Target, a DUF3887 domain-containing protein from unclassified Alcaligenaceae (possibly a single domain of it): MTSSKSPALSLYRPSHMLYRLFGCLVLLAAFATAPMAQTGGTADQPIVQDLLESIAQNDYPRFISQGTPAFAEVGEPQFTQVANTVSPRLQQGYTVQYLGNLQQQGLDISVWKVSFADQGDDLLATLNVREGRVGGFFLR

Starting nanobody, numbered sequentially like the target: DVQLQASGGGSVQAGGSLRLSCVASQNISRFYAMGWYRQVPGSQRERVALISGKMAEYAGSVEGRFTISRDNAKNSIYLQMNNLKPEDSAVYYCRAIGKKTYWGQGTQVTVSS

Predicted complex (target, then binder):
């Protein structure tokens, strides 16, 4: 019974508006040809940090507060299970390192290495952001 | 605890419309999200539409035909289903996602060719 947690790609459409530096000034602003500002890169780091802190504090409301409607399908019991597993390690200290971006099914996914102060195994985190909201976050 | 009462199902011809309602026994502003799922016998429930605040998301098979909405004053969400197709036939369940997940009893939608 896990297929229902996949975010529906079908509703998300890129905005047609190019992200512009305020064009009241002279041109020479390069026209970025993408119709929507890309998510990903190190710009996602504050979001990744907030999500990891929510897990570290076992704070489900905070975890889903910036999510899309589908992100809330994670459910608190499932979240708590993950938090019980990794919260002790997160609370001892961790760092995140940006590894790159993926394109999958129209989603722009940032990829992060989570390293722990306990010097145990690293985790992989992936994040996609849609319309300013968290569409998916996974730890592996 | 929280009860969800779904209604508005029925039989219609293909191309027709139905409007489903789901009334919660508590203030719906306390839920993180609410939505509609459907189930055909022998299959898993599948997501149809979800709403959180003013943001709505739809399954690809219903996008452009179905519209979810909420009315906080009536503690209700609605699903307007237009241009119904036989494959839309199912039991429709409303769901509220809060600290726990809550399900309504379901309402049957039957679309004949």
């Amino acid at each position: 019974m896990t297929s229902s947690k996949s975010p529906a790609l079908s509703l998300y459409r890129p905005s047609h508006m190019l992200y512009r530096l305020f064009g009241c000034l002279v041109l020479l602003a390069a026209f970025a040809t993408a119709p929507m500002a890309q998510t990903g890169g190190t710009a996602d780091q504050p979001i990744v940090q907030d999500l990891l802190e929510s897990i570290a504090q076992n704070d489900y409301p905070r975890f889903i507060s910036q999510g899309t409607p589908a992100f809330a399908e994670v459910g608190e019991p499932q979240f708590t299970q993950v938090a019980n597993t990794v919260s002790p390690r997160l609370q001892q200290g961790y760092t995140v390192q940006y590894l790159g971006n993926l394109q999958q099914q129209g989603l722009d996914i940032s990829v992060w290495k989570v390293s722990f102060a306990d010097q145990g195994d690293d985790l992989l985190a992936t994040l996609n952001v849609r319309e300013g909201r968290v569409g998916g976050f996974f730890l592996r | 605890d929280v009860q969800l009462q779904a209604s508005g199902g029925g039989s219609v011809q293909a191309g027709g419309s139905l409007r489903l309602s789901c009334v919660a026994s508590q203030n719906i502003s306390r839920f993180y999200a609410m939505g509609w799922y459907r189930q055909v016998p022998g299959s898993q429930r599948e997501r149809v539409a979800l709403i959180s605040g003013k943001m709505a998301e739809y399954a690809g098979s219903v996008e452009g035909r179905f519209t979810i909405s909420r009315d906080n004053a009536k503690n209700s969400i609605y699903l307007q289903m237009n241009n119904l197709k036989p494959e839309d036939s199912a039991v429709y369940y409303c769901r509220a996602i809060g600290k726990k997940t809550y399900w309504g009893q379901g309402t049957q939608v039957t679309v004949s060719s």

The site is largely helical. Binder Y32 rests against target Y60 and I64, while CDR2 covers target P69 and A70 and reaches toward R130 and R133. Binder Y37, R47 and R95 make polar contacts with target E73.

All structures and outcomes here are computational predictions, with no experimental test behind them. Each design alters the template, the best nanobody so far, and is compared with it.

## Design 1

Problem: What does E57Y/R95D, in CDR2 and CDR3, do?

Solution: It is computed to be strongly unfavorable. In the template, E57 forms a salt bridge with target R130, and R95 forms one with target E73. Tyrosine lacks the charge for the first, and aspartate may repel the second partner. No reliable binding mode emerges, and the template stays.

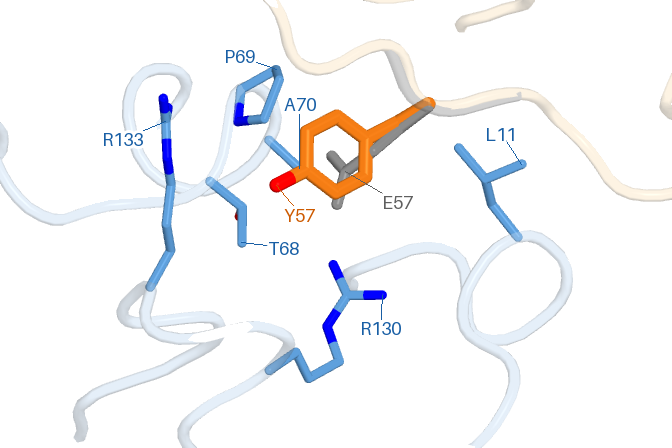
E57Y on the template's pose near target P69, A70 and R130, with the old side chain gray, the new orange and the target blue. Here and below, any dashes link polar atoms that lie close in one sampled model; the discussion ignores those that don't recur across predictions.

## Design 2

Problem: How does G98S in CDR3 fare?

Solution: It is predicted to be neutral. Glycine and serine both only graze target Y60, so the small added side chain apparently has little to gain or disturb. G98 remains.

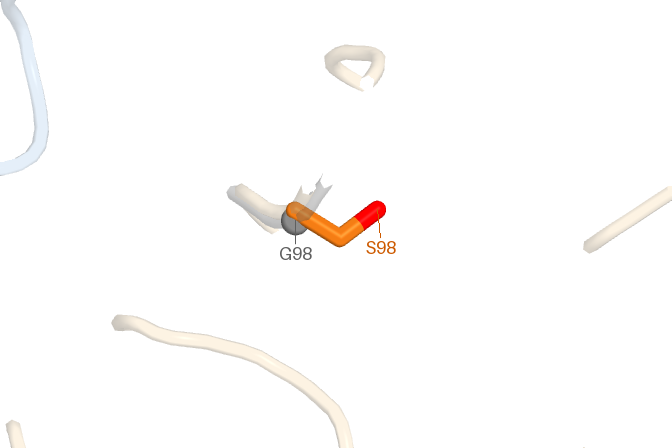
G98S, with no target residue near enough to draw.

## Design 3

Problem: What follows from A59L/R95P, in CDR2 and CDR3?

Solution: The pair underperforms in silico and is dropped. Binder A59 has no lasting target contact, whereas R95 pairs with target E73. Proline removes that charge and restricts the backbone, a plausible cause, though the variant's placement is uncertain and neither change is isolated.

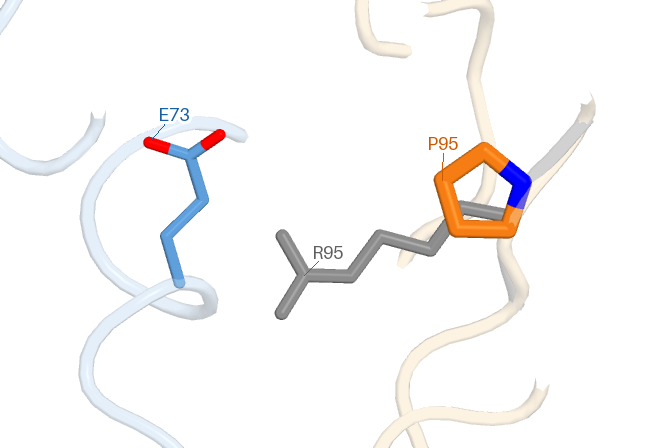
R95P on the template's pose, beside target E73.

## Design 4

Problem: How does M55E/Y58Q, both in CDR2, compare?

Solution: It outperforms the template in silico and replaces it. M55 lay against target T68, P69, E131 and R133. E55 keeps P69 and R133 and adds a salt bridge to the latter, while binder position 58 has no persistent contact either way. The pose also shifts, giving target E76 a hydrogen bond from Y32 and a salt bridge from K99. Better charge pairing probably helps, although Y58Q may contribute.

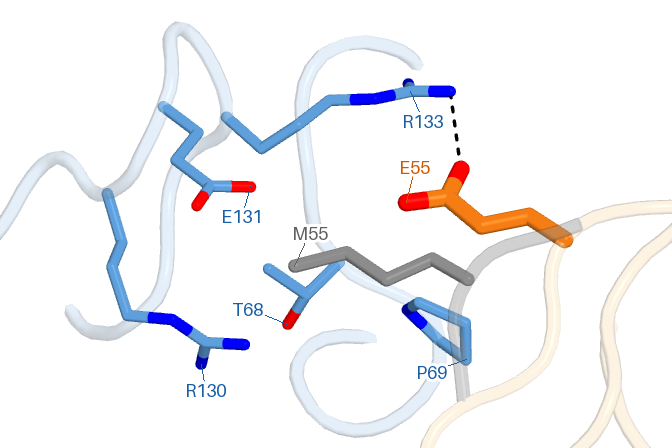
M55E among target T68, P69, E131 and R133.

## Design 5

Problem: What happens with Y32R/E55V/K99G, one change in each CDR?

Solution: This design is predicted to bind much more weakly, so the template stands. It removes the aromatic ring lying against target Y60 and I64, and the charges that pair with target R133 and E76. The model cannot place it reliably, and any of these losses could be responsible.

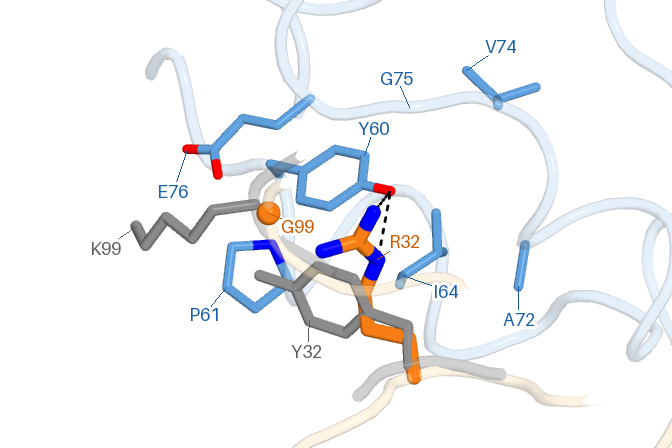
Y32R and K99G near target Y60, I64 and E76.

## Design 6

Problem: What is the effect of S52N alone, in CDR2?

Solution: S52N is predicted to be beneficial and joins the template. Serine and asparagine both sit against target P69. Nearby, binder K54 gains a hydrogen bond to the backbone of target S65, though it also approaches the like-charged target R133. The larger amide may help by adjusting the loop.

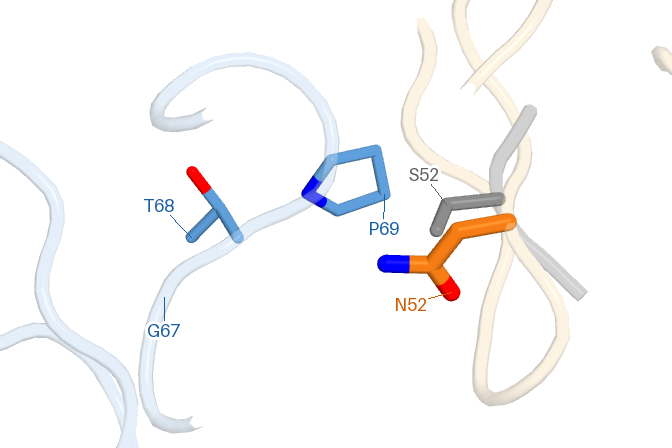
S52N beside target G67, T68 and P69.

## Design 7

Problem: How does CDR2 respond to L50M/N52I/E55D?

Solution: The combination is computed to be highly unfavorable and is discarded. All three original residues touch target P69. Methionine is more flexible than leucine, isoleucine replaces a polar amide, and the shorter aspartate may not reach target R133. Without a dependable pose, these remain guesses.

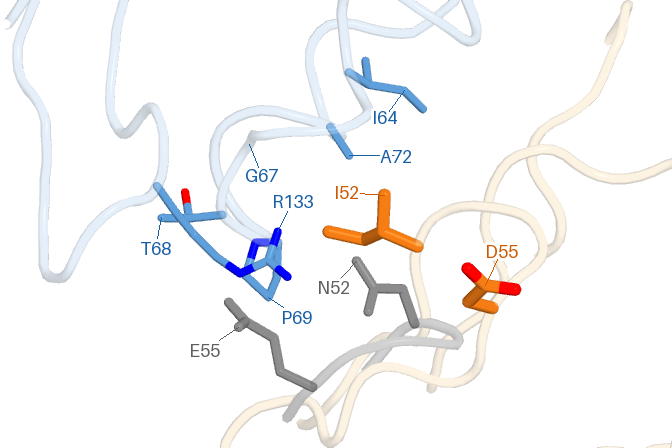
N52I and E55D near target P69 and R133.

## Design 8

Problem: What does G98H do in CDR3?

Solution: It is predicted to be deleterious, and G98 stays. Histidine, like glycine, merely brushes target E76, so the contacts do not explain the result. Since serine was neutral in an earlier template, bulk may be the difficulty.

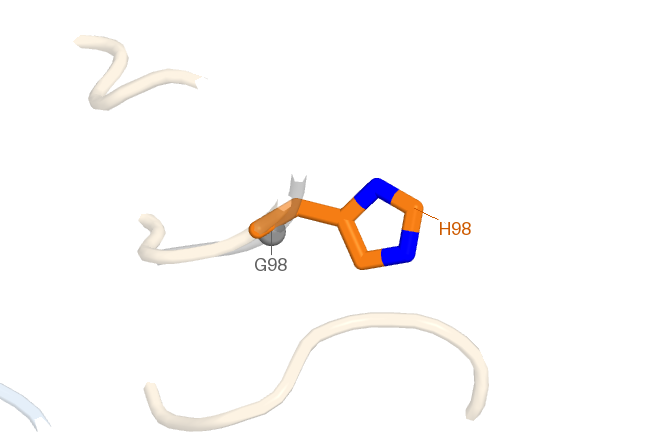
G98H, with no target residue within drawing range.

## Design 9

Problem: How does Y32H/I97Y, in CDR1 and CDR3, perform?

Solution: It underperforms badly in silico, leaving the template unchanged. Histidine offers target Y60 and I64 a smaller, more polar ring and may not reach target E76. I97 fits against target A72 and E73, where tyrosine could be too large. No trustworthy pose is available to check either idea.

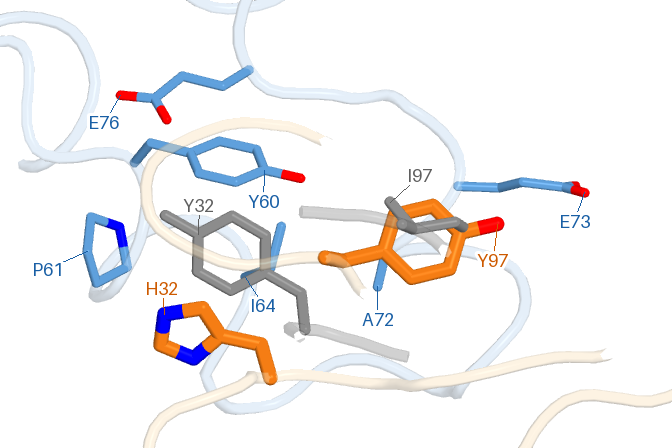
Y32H and I97Y near target Y60, I64, A72, E73 and E76.

## Design 10

Problem: What comes of E57S/I97F/G98L, across CDR2 and CDR3?

Solution: Much weaker binding is predicted, and none of the changes is kept. Serine gives up the salt bridge to target R130 and may lose the hydrogen bond to the backbone of target A70. The other changes add bulk near target A72, E73 and E76. Crowding is plausible, but the binding mode is unresolved.

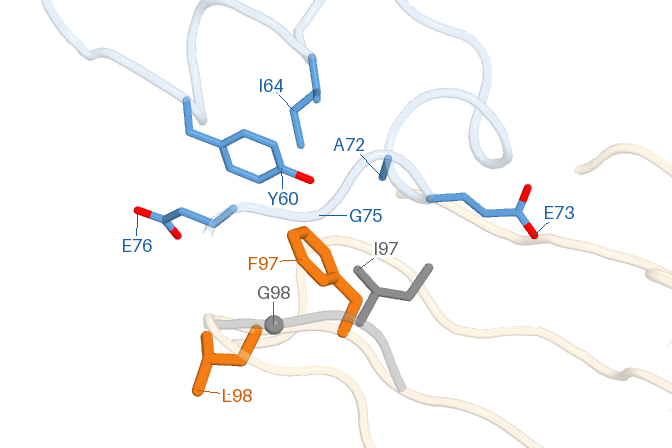
I97F and G98L on the template's pose, near target A72, E73 and E76.

## Design 11

Problem: What is the result of Y32F/L50V, in CDR1 and CDR2?

Solution: The pair is predicted to be strongly deleterious and is set aside. F32 still lies against target Y60 and I64 but lacks the hydroxyl that bonded to E76. V50 keeps target P69 and A70 but falls short of E73. Either loss may matter, suggesting that hydrophobic character alone is insufficient.

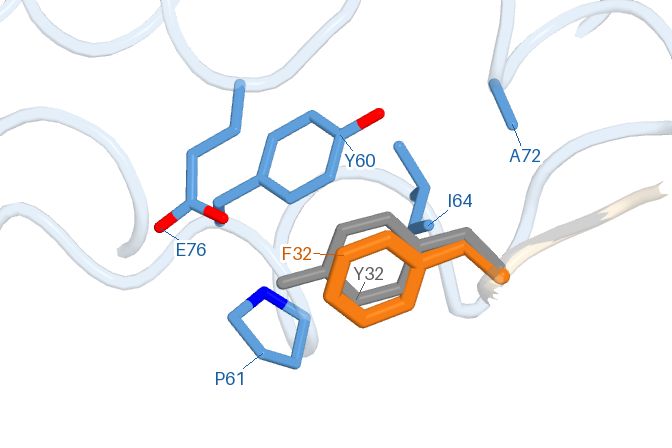
Y32F with target Y60, I64 and E76.

## Design 12

Problem: How does A33F/L50F/G98R, spanning all three CDRs, fare?

Solution: It is computed to be very unfavorable, and the template is retained. Binder A33 skims target P69 and A72, L50 covers target P69, A70 and E73, and G98 lies near target E76. Every replacement is larger and could obstruct this close approach, though the model settles on no convincing arrangement.

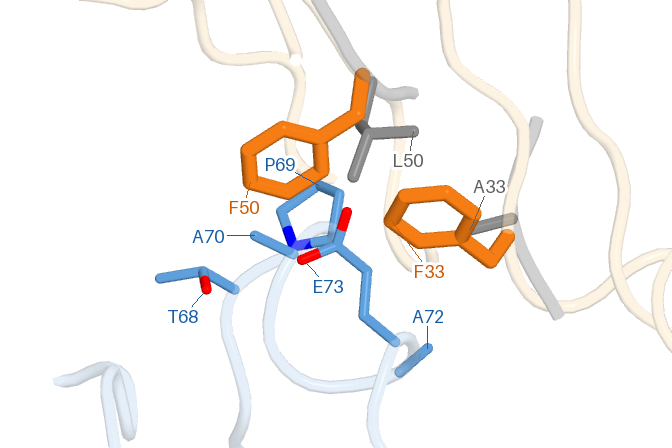
L50F and A33F on the template's pose, near target P69, A72 and E73.

## Design 13

Problem: What does Y32L/K54Y, in CDR1 and CDR2, bring?

Solution: It is predicted to bind far more weakly and is not adopted. Leucine has neither the ring that meets target Y60 and I64 nor the hydroxyl for E76. Replacing K54 removes a possible repulsion with target R133 but risks the bond to target S65. The variant's position is uncertain, so neither change can be singled out.

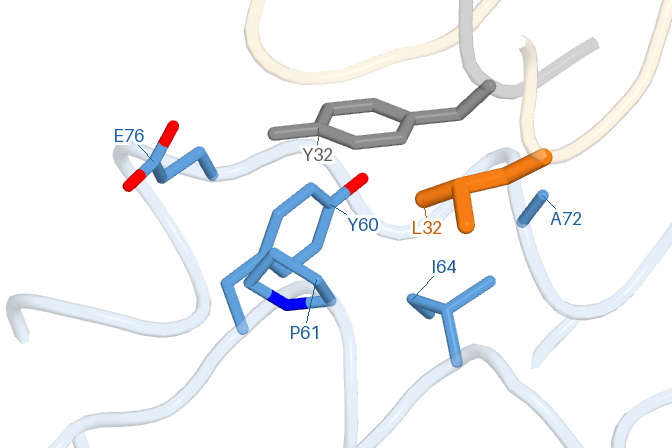
Y32L near target Y60, I64 and E76.

## Design 14

Problem: How does R30N/I51T/T101D, one change per CDR, compare?

Solution: It outperforms in silico and becomes the template. Binder positions 30 and 101 have no sustained target contact before or after, and 51 only grazes target P69. Elsewhere, E57 settles against target A70, while K54 loses both its bond to target S65 and its proximity to target R133. The benefit seems indirect, and the contacts do not identify which change provides it.

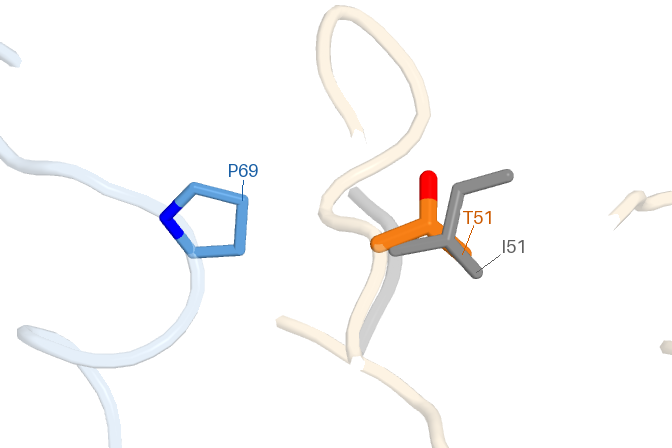
I51T beside target P69.

## Design 15

Problem: What is the effect of R95W alone, in CDR3?

Solution: R95W is predicted to be severely deleterious, so R95 stays. Tryptophan touches target E73 but cannot form the salt bridge. The pose shifts, binder L50 and I97 lose contact with target E73, and E57 no longer rests against target A70. Together with the aspartate and proline designs, this suggests that the position needs its positive charge.

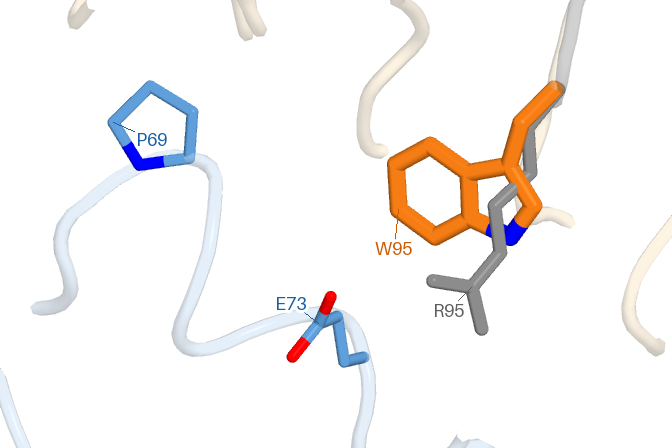
R95W near target P69 and E73.

## The resulting nanobody

Design 14 is the best overall: DVQLQASGGGSVQAGGSLRLSCVASQNISNFYAMGWYRQVPGSQRERVALTNGKEAEQAGSVEGRFTISRDNAKNSIYLQMNNLKPEDSAVYYCRAIGKKDYWGQGTQVTVSS

It carries R30N/I51T/S52N/M55E/Y58Q/T101D and far outperforms the start in silico, with moderate confidence in its modelled interface.

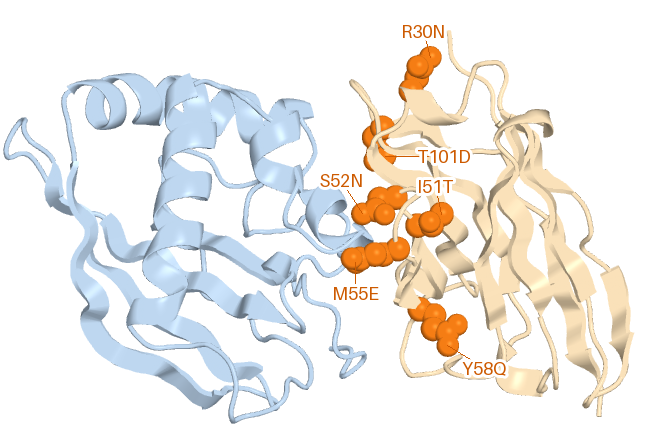
The final complex, with the target pale blue, the binder pale orange and the changed side chains as orange spheres.

## What this target wants

The predictions favor matched charges around a closely fitted core. Target E73 takes salt bridges from binder R47 and R95 and a hydrogen bond from Y37. Target E76 pairs with K99, and target R133 with E55. Binder position 32 suits tyrosine, whose ring covers target Y60, P61 and I64 while its hydroxyl reaches E76.

Around target P69 and A70, the favored residues are leucine at binder position 50, asparagine at 52 and glutamate at 57, which bonds to the A70 backbone but no longer pairs with target R130 in the final model. Isoleucine at 97 suits target A72 and E73, and 98 is best kept small.

The predictions argue against removing the charge at 95, replacing Y32, resizing L50, or adding bulk at 33, 97 or 98. Only R95W and G98H support these cautions as single changes; the rest are inferred from combinations.